# Designing a nanobody against a Phormidesmis priestleyi protein

The target was the C-type lysozyme inhibitor domain-containing protein from Phormidesmis priestleyi.

Target sequence, possibly a single domain: MFCLHLCHENTCSQGKAFVATFTQDKAKVTLLDTRQVLRMRQVRSGSGIQYVNAGYHLFSKGKEARIEINNKPAYENCVTP

Starting nanobody sequence: QVQLQESGGGLVQPGGSLRLSCSASGSGDIILLVGWYRQALGKQRELVANITLSDLFKYIDSVKGRFTISRDNAKNMVYLQMNSLKPEDTAVYFCNALTIDLSGDFDVKEYWGQGTQVTVSS

Folding the sequences together gives this model.
């Protein structure tokens, strides 16, 4: 049975990448350049979907994503194949 | 679980070449990232090169232009081609895999091989 929550590699600007897996209201994000794993929770957003863990914010909309760290861009122009 | 096994190490003169191989076996995991690390005597283990599922690769500065990481998905193999070897490259080289375990809560796991010795000496 295929799973809508399987992992997807997001290829970003400057050779950065992360992998995200999604369940209901959570995302597990692995930053491939640092190997850091983030357990993030969904928050309500006016457009798109946002997940947070401390200073990390993942913005996801369709096949596009970006991550901010402490309100500054960190992973930009990320897309899944 | 994943098991990693390195091969291809050995003794070579400066300027020579070696090709390291990392064989991955097992089931239940998706490999996200494979890396080569090295540890010289008396030093900490350091990253040498990484490769992702989408063939995004990264090298440390001291090996750029001399080492090439690649993979063969059909054989579950990752390679490190090492050219223009220098005595400073002498180390035990380890294969490392970062995975997602599909059998549970999609936990991220890390696996190491046993290492293969590379010695560059006159």
């Amino acid at each position: 049975m295929f799973c809508l929550h399987l992992c997807h590699e997001n290829t970003c600007s400057q050779g950065k990448a992360f992998v995200a897996t999604f369940t209901q209201d959570k995302a597990k994000v692995t930053l491939l350049d640092t190997r850091q794993v983030l357990r993030m929770r969904q928050v309500r957003s006016g457009s798109g979907i946002q997940y947070v863990n401390a200073g990390y914010h993942l913005f996801s909309k369709g096949k596009e994503a970006r991550i901010e760290i402490n309100n500054k861009p960190a992973y930009e122009n990320c897309v899944t194949p | 679980q994943v098991q990693l096994q390195e091969s291809g190490g050995g003794l070579v003169q400066p300027g020579g070449s070696l090709r390291l191989s990392c064989s991955a076996s097992g089931s239940g995991d998706i490999i996200l990232l494979v890396g080569w690390y090295r540890q010289a005597l008396g030093k900490q283990r350091e990253l040498v090169a990484n490769i992702t599922l989408s063939d995004l690769f990264k090298y440390i500065d001291s090996v750029k232009g001399r080492f090439t990481i690649s993979r063969d998905n059909a054989k579950n193999m990752v390679y490190l081609q090492m050219n223009s070897l220098k005595p400073e490259d002498t180390a035990v080289y380890f294969c490392n895999a970062l995975t997602i375990d599909l059998s549970g809560d999609f936990d991220v796991k890390e696996y190491w091989g046993q290492g293969t010795q590379v010695t560059v000496s006159s």

Every structure and every change in binding came from computation, not measurement.

1. The first round made the replacement Leu102→Ile in the binder's CDR3, and the prediction marked it affinity-neutral. Leucine had rested against target Leu6, whereas isoleucine only grazed target Leu4, and binder Phe106 picked up a contact with target Thr21. These small changes may have offset one another. The starting design remained the parent sequence, on which the next round was built.

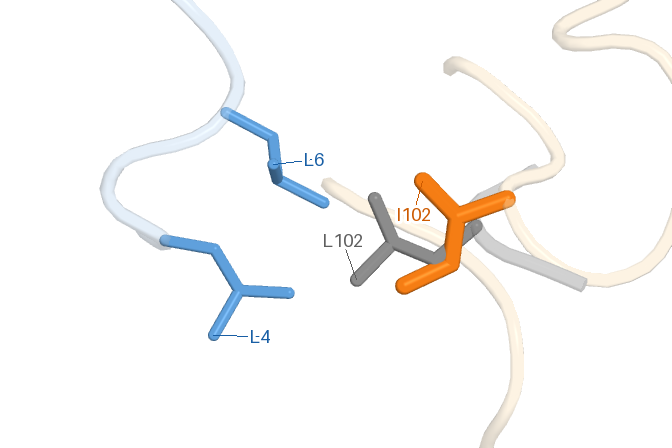
Leu102→Ile near target Leu4 and Leu6, with the old side chain in gray, the new one in orange and target residues in blue. The close-ups each come from a single predicted structure, whose polar contacts are dashed; the text goes by what most predictions agree on, which may be fewer bonds.

2. Next came Leu32→Ala/Leu98→Gly, in CDR1 and CDR3, and the computed verdict was a heavy loss. Binder Leu32 had leaned on target Val19, and Leu98 on target Arg35, but the variant could not be placed reliably on the target. Stripping away so much nonpolar surface was the likely cause, though neither replacement could be blamed alone. Both leucines stayed.

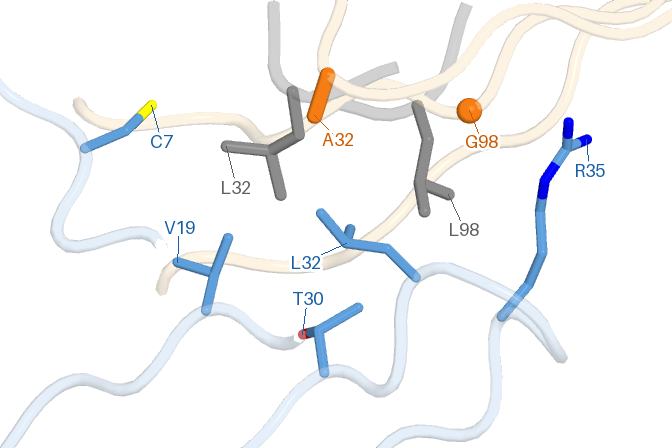
Leu32→Ala/Leu98→Gly with target Cys7, Val19, Thr30, Leu32 and Arg35.

3. The Thr99→Ala variant's predicted affinity stayed about level with the parent sequence. Neither residue at this CDR3 position held a lasting contact with the target, which suggested that the hydroxyl mattered little. Elsewhere, binder Leu56 moved from target Gly15 to Thr11. Threonine was retained.

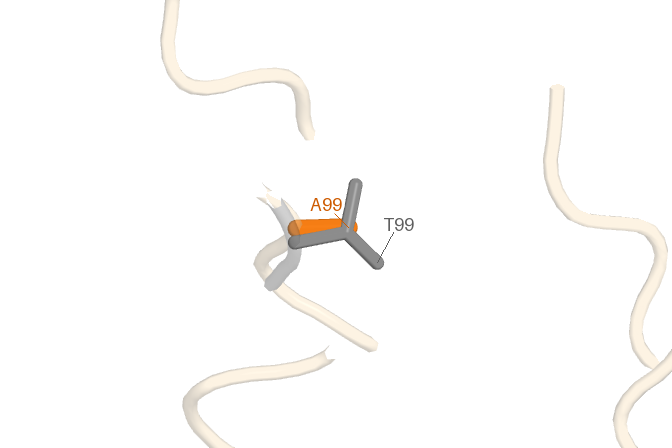
Thr99→Ala, with no target residue near enough to be drawn.

4. After Ser54→Gln in CDR2, the binder was expected to roughly match the parent sequence in affinity. Glutamine kept the backbone hydrogen bond to target Glu9, but traded serine's side-chain bond for packing against Glu9 and target Pro81. Binder Phe106 again reached target Thr21. The exchange appeared even and was not adopted.

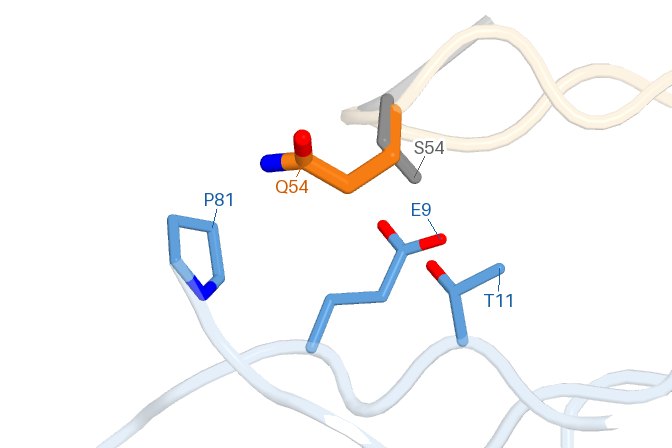
Ser54→Gln beside target Glu9, Thr11 and Pro81.

5. Leu53→Lys/Asp105→Glu, in CDR2 and CDR3, was predicted to enhance affinity. The contacts did not explain why: before and after, position 53 bonded through its backbone to target Glu9, and position 105 to target Lys28. A positive lysine near the acidic Glu9 might have helped, but the two effects were not separated. The pair entered the parent sequence.

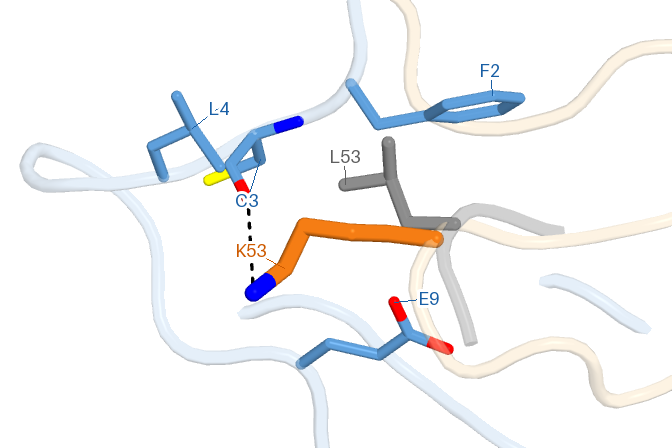
Leu53→Lys with target Phe2, Cys3, Leu4 and Glu9.

6. For Leu56→Asp in CDR2, the modelled verdict was a large loss. Leucine had brushed target Gly15, Lys16 and Ala17, and with aspartate no dependable arrangement of the complex emerged. A short, charged side chain is costly to pull out of water, which may have outweighed any attraction to Lys16. The replacement was dropped.

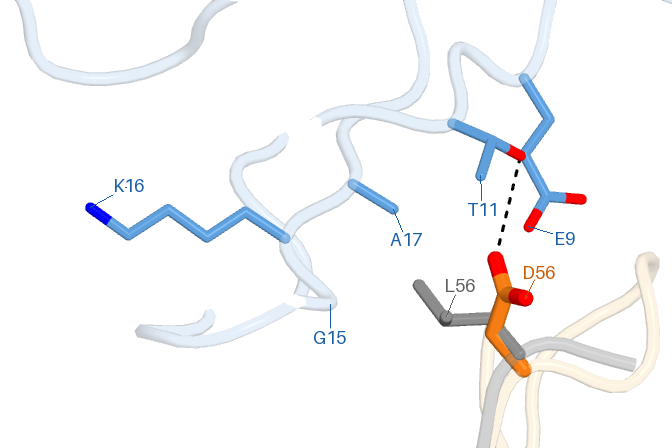
Leu56→Asp near target Thr11, Gly15, Lys16 and Ala17.

7. The Leu56→Phe/Leu102→Phe variant's predicted affinity sank below that of the parent sequence. Binder Phe56 lay against target Thr11, Gly15, Lys16 and Ala17, while position 102 had no stable partner before or after. However, binder Thr52 lost its contact with target Leu32. The ring at 56 may have displaced CDR2 even as it packed more closely, though Phe102 could also have contributed. Neither was kept.

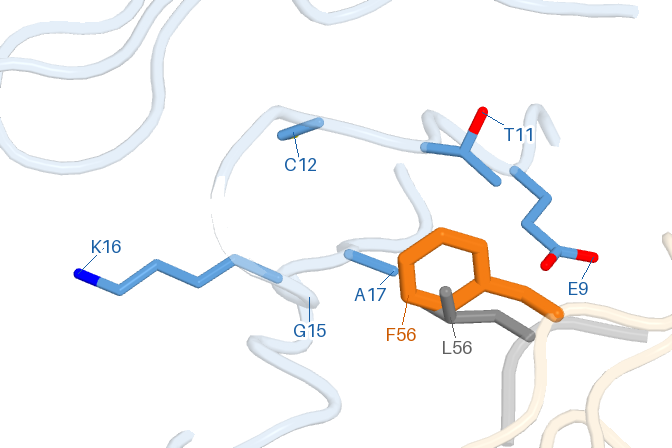
Leu56→Phe near target Thr11, Gly15, Lys16 and Ala17.

8. After Leu98→Tyr/Leu102→Ile in CDR3, the binder was expected to lose a great deal of affinity. Leu98 had lain against target Arg35, Leu102 had no persistent contact, and the variant gave no trustworthy bound structure. Because Ile102 alone had been neutral in the starting design, suspicion fell on the bulky tyrosine. The parent sequence stood.

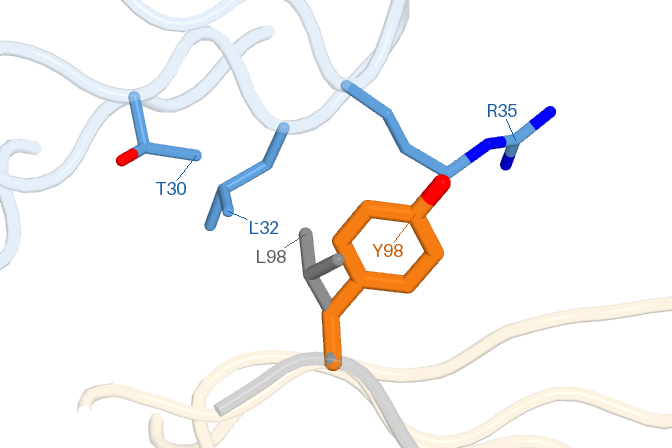
Leu98→Tyr with target Thr30, Leu32 and Arg35.

9. Ser54→Leu was computed to be affinity-neutral. Like glutamine, leucine preserved this CDR2 position's backbone bond to target Glu9 and settled against Glu9 and target Pro81. That packing presumably made up for losing the hydroxyl's hydrogen bond. Serine stayed.

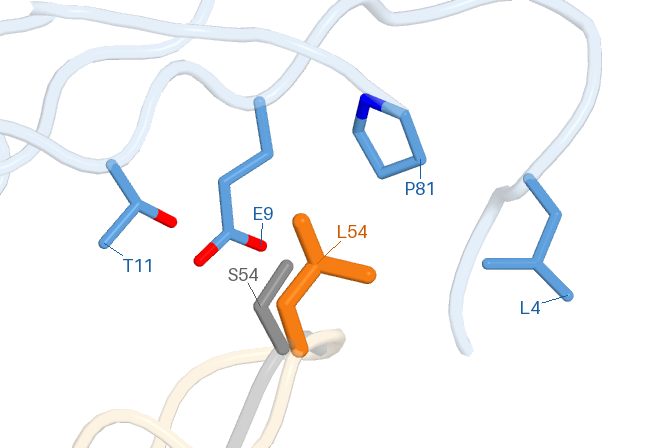
Ser54→Leu beside target Leu4, Glu9, Thr11 and Pro81.

10. The next round tried Leu56→Gln, and the predicted verdict was a loss. Glutamine pressed on target Thr11 instead of skimming Gly15 through Ala17, and binder Lys53 lost its backbone bond to target Glu9. Together with the aspartate result, this suggested that polar side chains sat poorly in this part of CDR2. Leucine was retained.

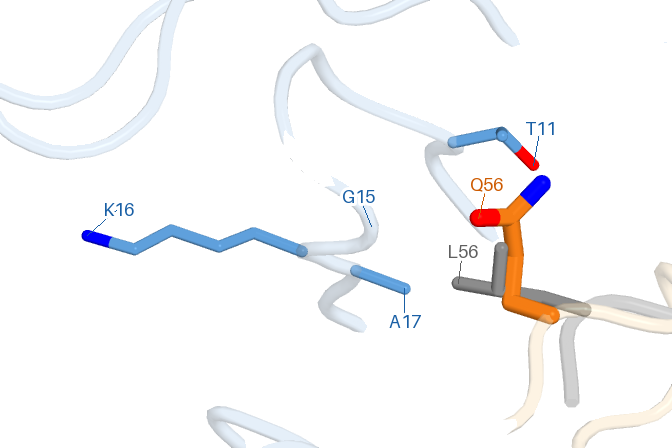
Leu56→Gln with target Thr11, Gly15, Lys16 and Ala17.

11. The Leu32→Ile variant's modelled affinity rose above that of the parent sequence. Both isomers at this CDR1 position nestled against target Val19, Thr30 and Leu32, and binder Ile100 now also met target Thr21. Isoleucine branches closer to the backbone, so it may have fitted this largely nonpolar patch better with no added bulk. It was carried forward.

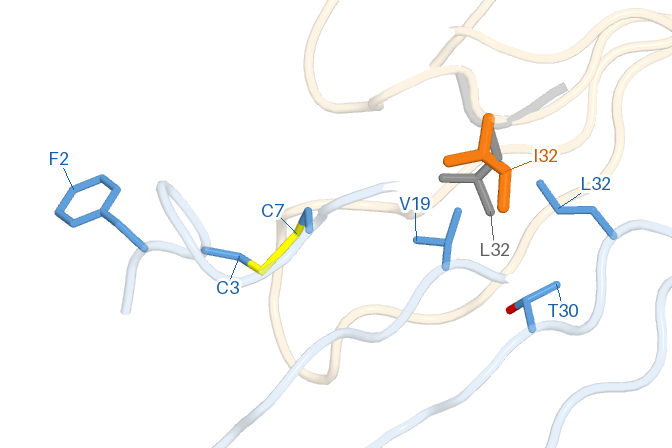
Binder Leu32→Ile near target Val19, Thr30 and Leu32.

12. After Ile32→Tyr/Phe106→Asn, in CDR1 and CDR3, the binder showed a steep predicted drop in affinity. Tyr32 held on to target Val19 but not Thr30 or Leu32. Where Phe106 had covered target Thr21 and Thr23, asparagine hydrogen-bonded to Thr21 and the backbone of target Lys28, also leaning on that lysine. The whole binder shifted: its Lys58, Ile100 and Leu102 found target Gly15, Thr30 and His8, respectively, while its Ile30, Lys53 and Ile100 let go of target Cys7, Glu9 and Thr21. New contacts apparently could not repay the disrupted fit, and both replacements were discarded.

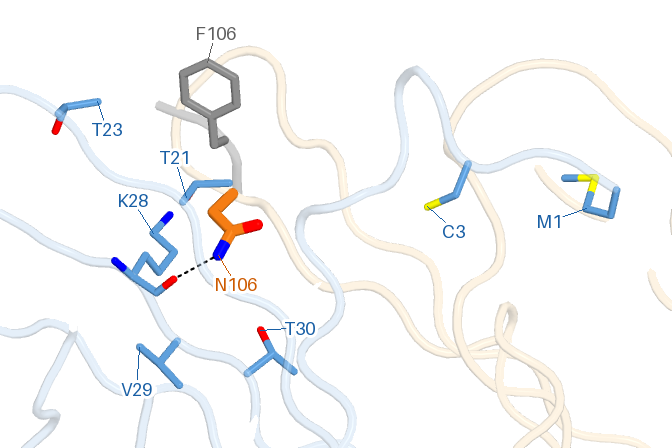
Phe106→Asn near target Thr21, Thr23 and Lys28.

13. Leu33→Gly in CDR1 was predicted to reduce affinity sharply. Leucine had made only glancing contact with target Leu32 and Arg35, and glycine kept just the latter. Binder Asn50 gained a hydrogen bond to Arg35, while binder Ile30 left target Cys7. These changes seemed too small for such a loss, so glycine's flexibility may have loosened the loop. Leu33 stayed.

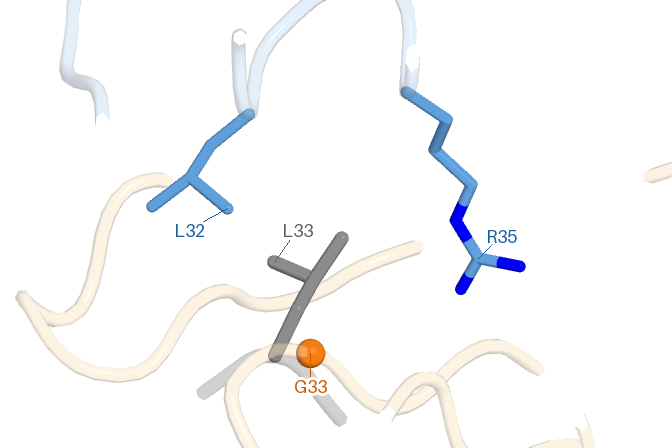
Leu33→Gly beside target Leu32 and Arg35.

14. Ser54→Leu came up again, now alongside binder Ile32, and the computed verdict was neutral. Serine here had only its backbone bond to target Glu9, which leucine kept while adding contact with Glu9 and target Pro81. Binder Lys58 gained a bond to the backbone of target Gly15, but Leu56 slipped off target Thr11. Gains and losses seemed to cancel, and serine remained.

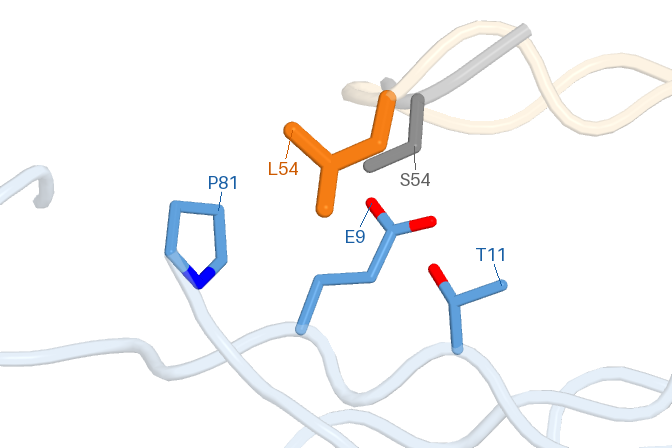
Ser54→Leu with target Glu9, Thr11 and Pro81.

15. The Leu98→Asn/Asp107→Ser variant's expected affinity fell below that of the parent sequence. In CDR3, Leu98's packing against target Arg35 and Asp107's salt bridge with target Lys28 both dwindled to faint contacts. Binder Leu33 closed in on Arg35, and Ile30 parted from target Cys7. Losing either the nonpolar surface or the charge pair could have accounted for the decline. The variant was set aside.

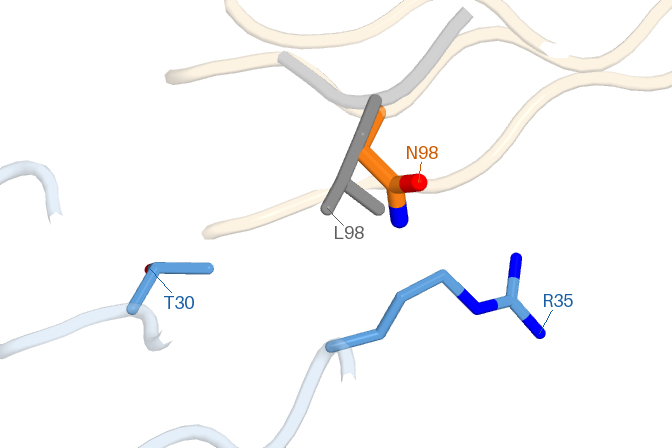
Leu98→Asn near target Thr30 and Arg35.

16. After Asp107→Glu, the binder's predicted affinity was about on a par with the parent sequence. The longer CDR3 side chain formed its salt bridge with target Arg39 instead of Lys28, and binder Phe106 gained contact with target Leu6. One positive partner appeared to serve as well as the other. Aspartate was retained.

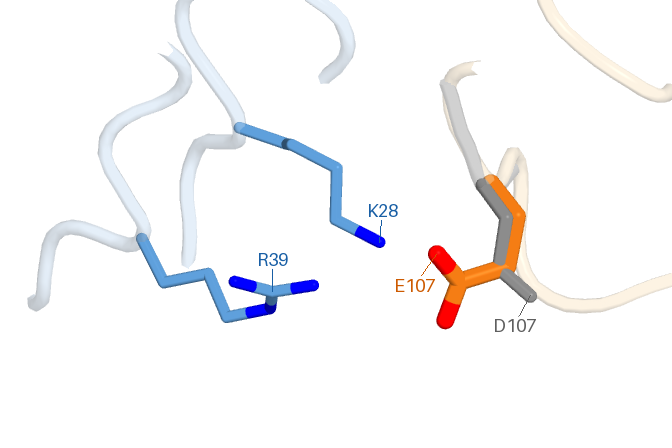
Asp107→Glu with target Lys28 and Arg39.

17. Lys53→Met in CDR2 was modelled as affinity-enhancing. Methionine kept the backbone bond to target Glu9 and also packed against that residue, as neither leucine nor lysine had. Its flexible, uncharged chain seemed to gain more from fit than lysine had from opposite charge. The replacement was kept.

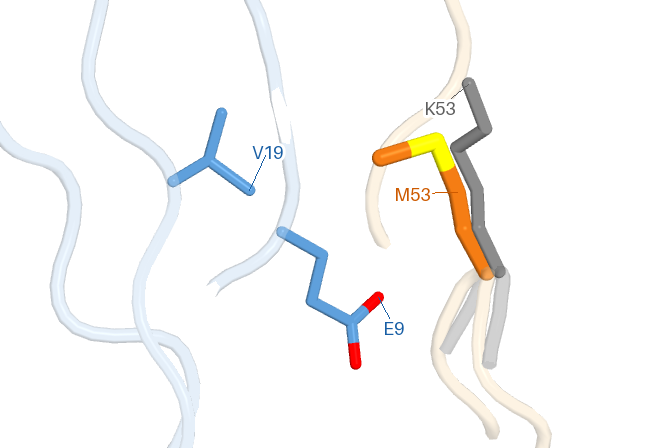
Lys53→Met beside target Glu9 and Val19.

The best design carried Leu32→Ile/Leu53→Met/Asp105→Glu. It was predicted to bind far better than the starting nanobody, with moderate confidence in the modelled interface.

Its sequence was: QVQLQESGGGLVQPGGSLRLSCSASGSGDIIILVGWYRQALGKQRELVANITMSDLFKYIDSVKGRFTISRDNAKNMVYLQMNSLKPEDTAVYFCNALTIDLSGEFDVKEYWGQGTQVTVSS

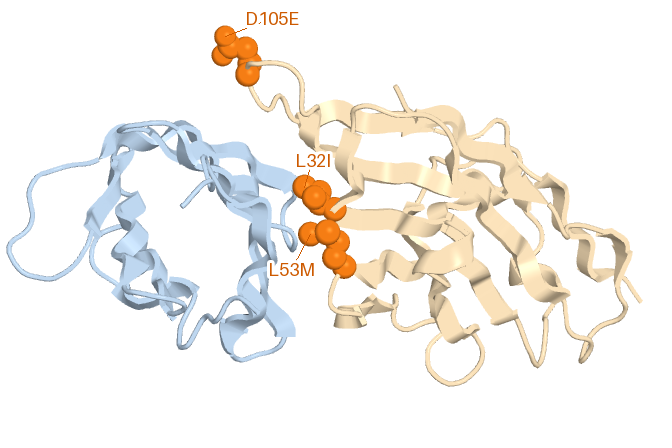
The final complex, with the target in pale blue, the binder in pale orange and the side chains changed from the start as orange spheres.

For this target, the predictions favored medium-sized aliphatic side chains against its strands, surrounded by polar contacts. Binder Ile32 suited the patch of target Val19, Thr30 and Leu32. Binder Leu98 lay against target Arg35, which also took hydrogen bonds from Tyr37 and Asn96 and a salt bridge from Glu110. In CDR2, Thr52, Met53 and Ser54 held target Glu9, with methionine preferred at 53, latitude at 54, and leucine best at 56 beside target Thr11. In CDR3, Ile100 and Phe106 covered the area around target Thr21, and Val108 met target Val37. Target Lys28 paired with the backbone of Glu105 and the charge of Asp107, where glutamate was also tolerated.

The predictions argued against glycine at binder position 33 and against aspartate or glutamine at 56. On the evidence of paired replacements only, they also disfavored much smaller or aromatic side chains at 32 and 98, a ring at 56, asparagine at 98 or 106, and loss of the charge at 107. Overall, they favored modest changes of shape over large changes in size, and extra contacts alone were no guarantee of a gain.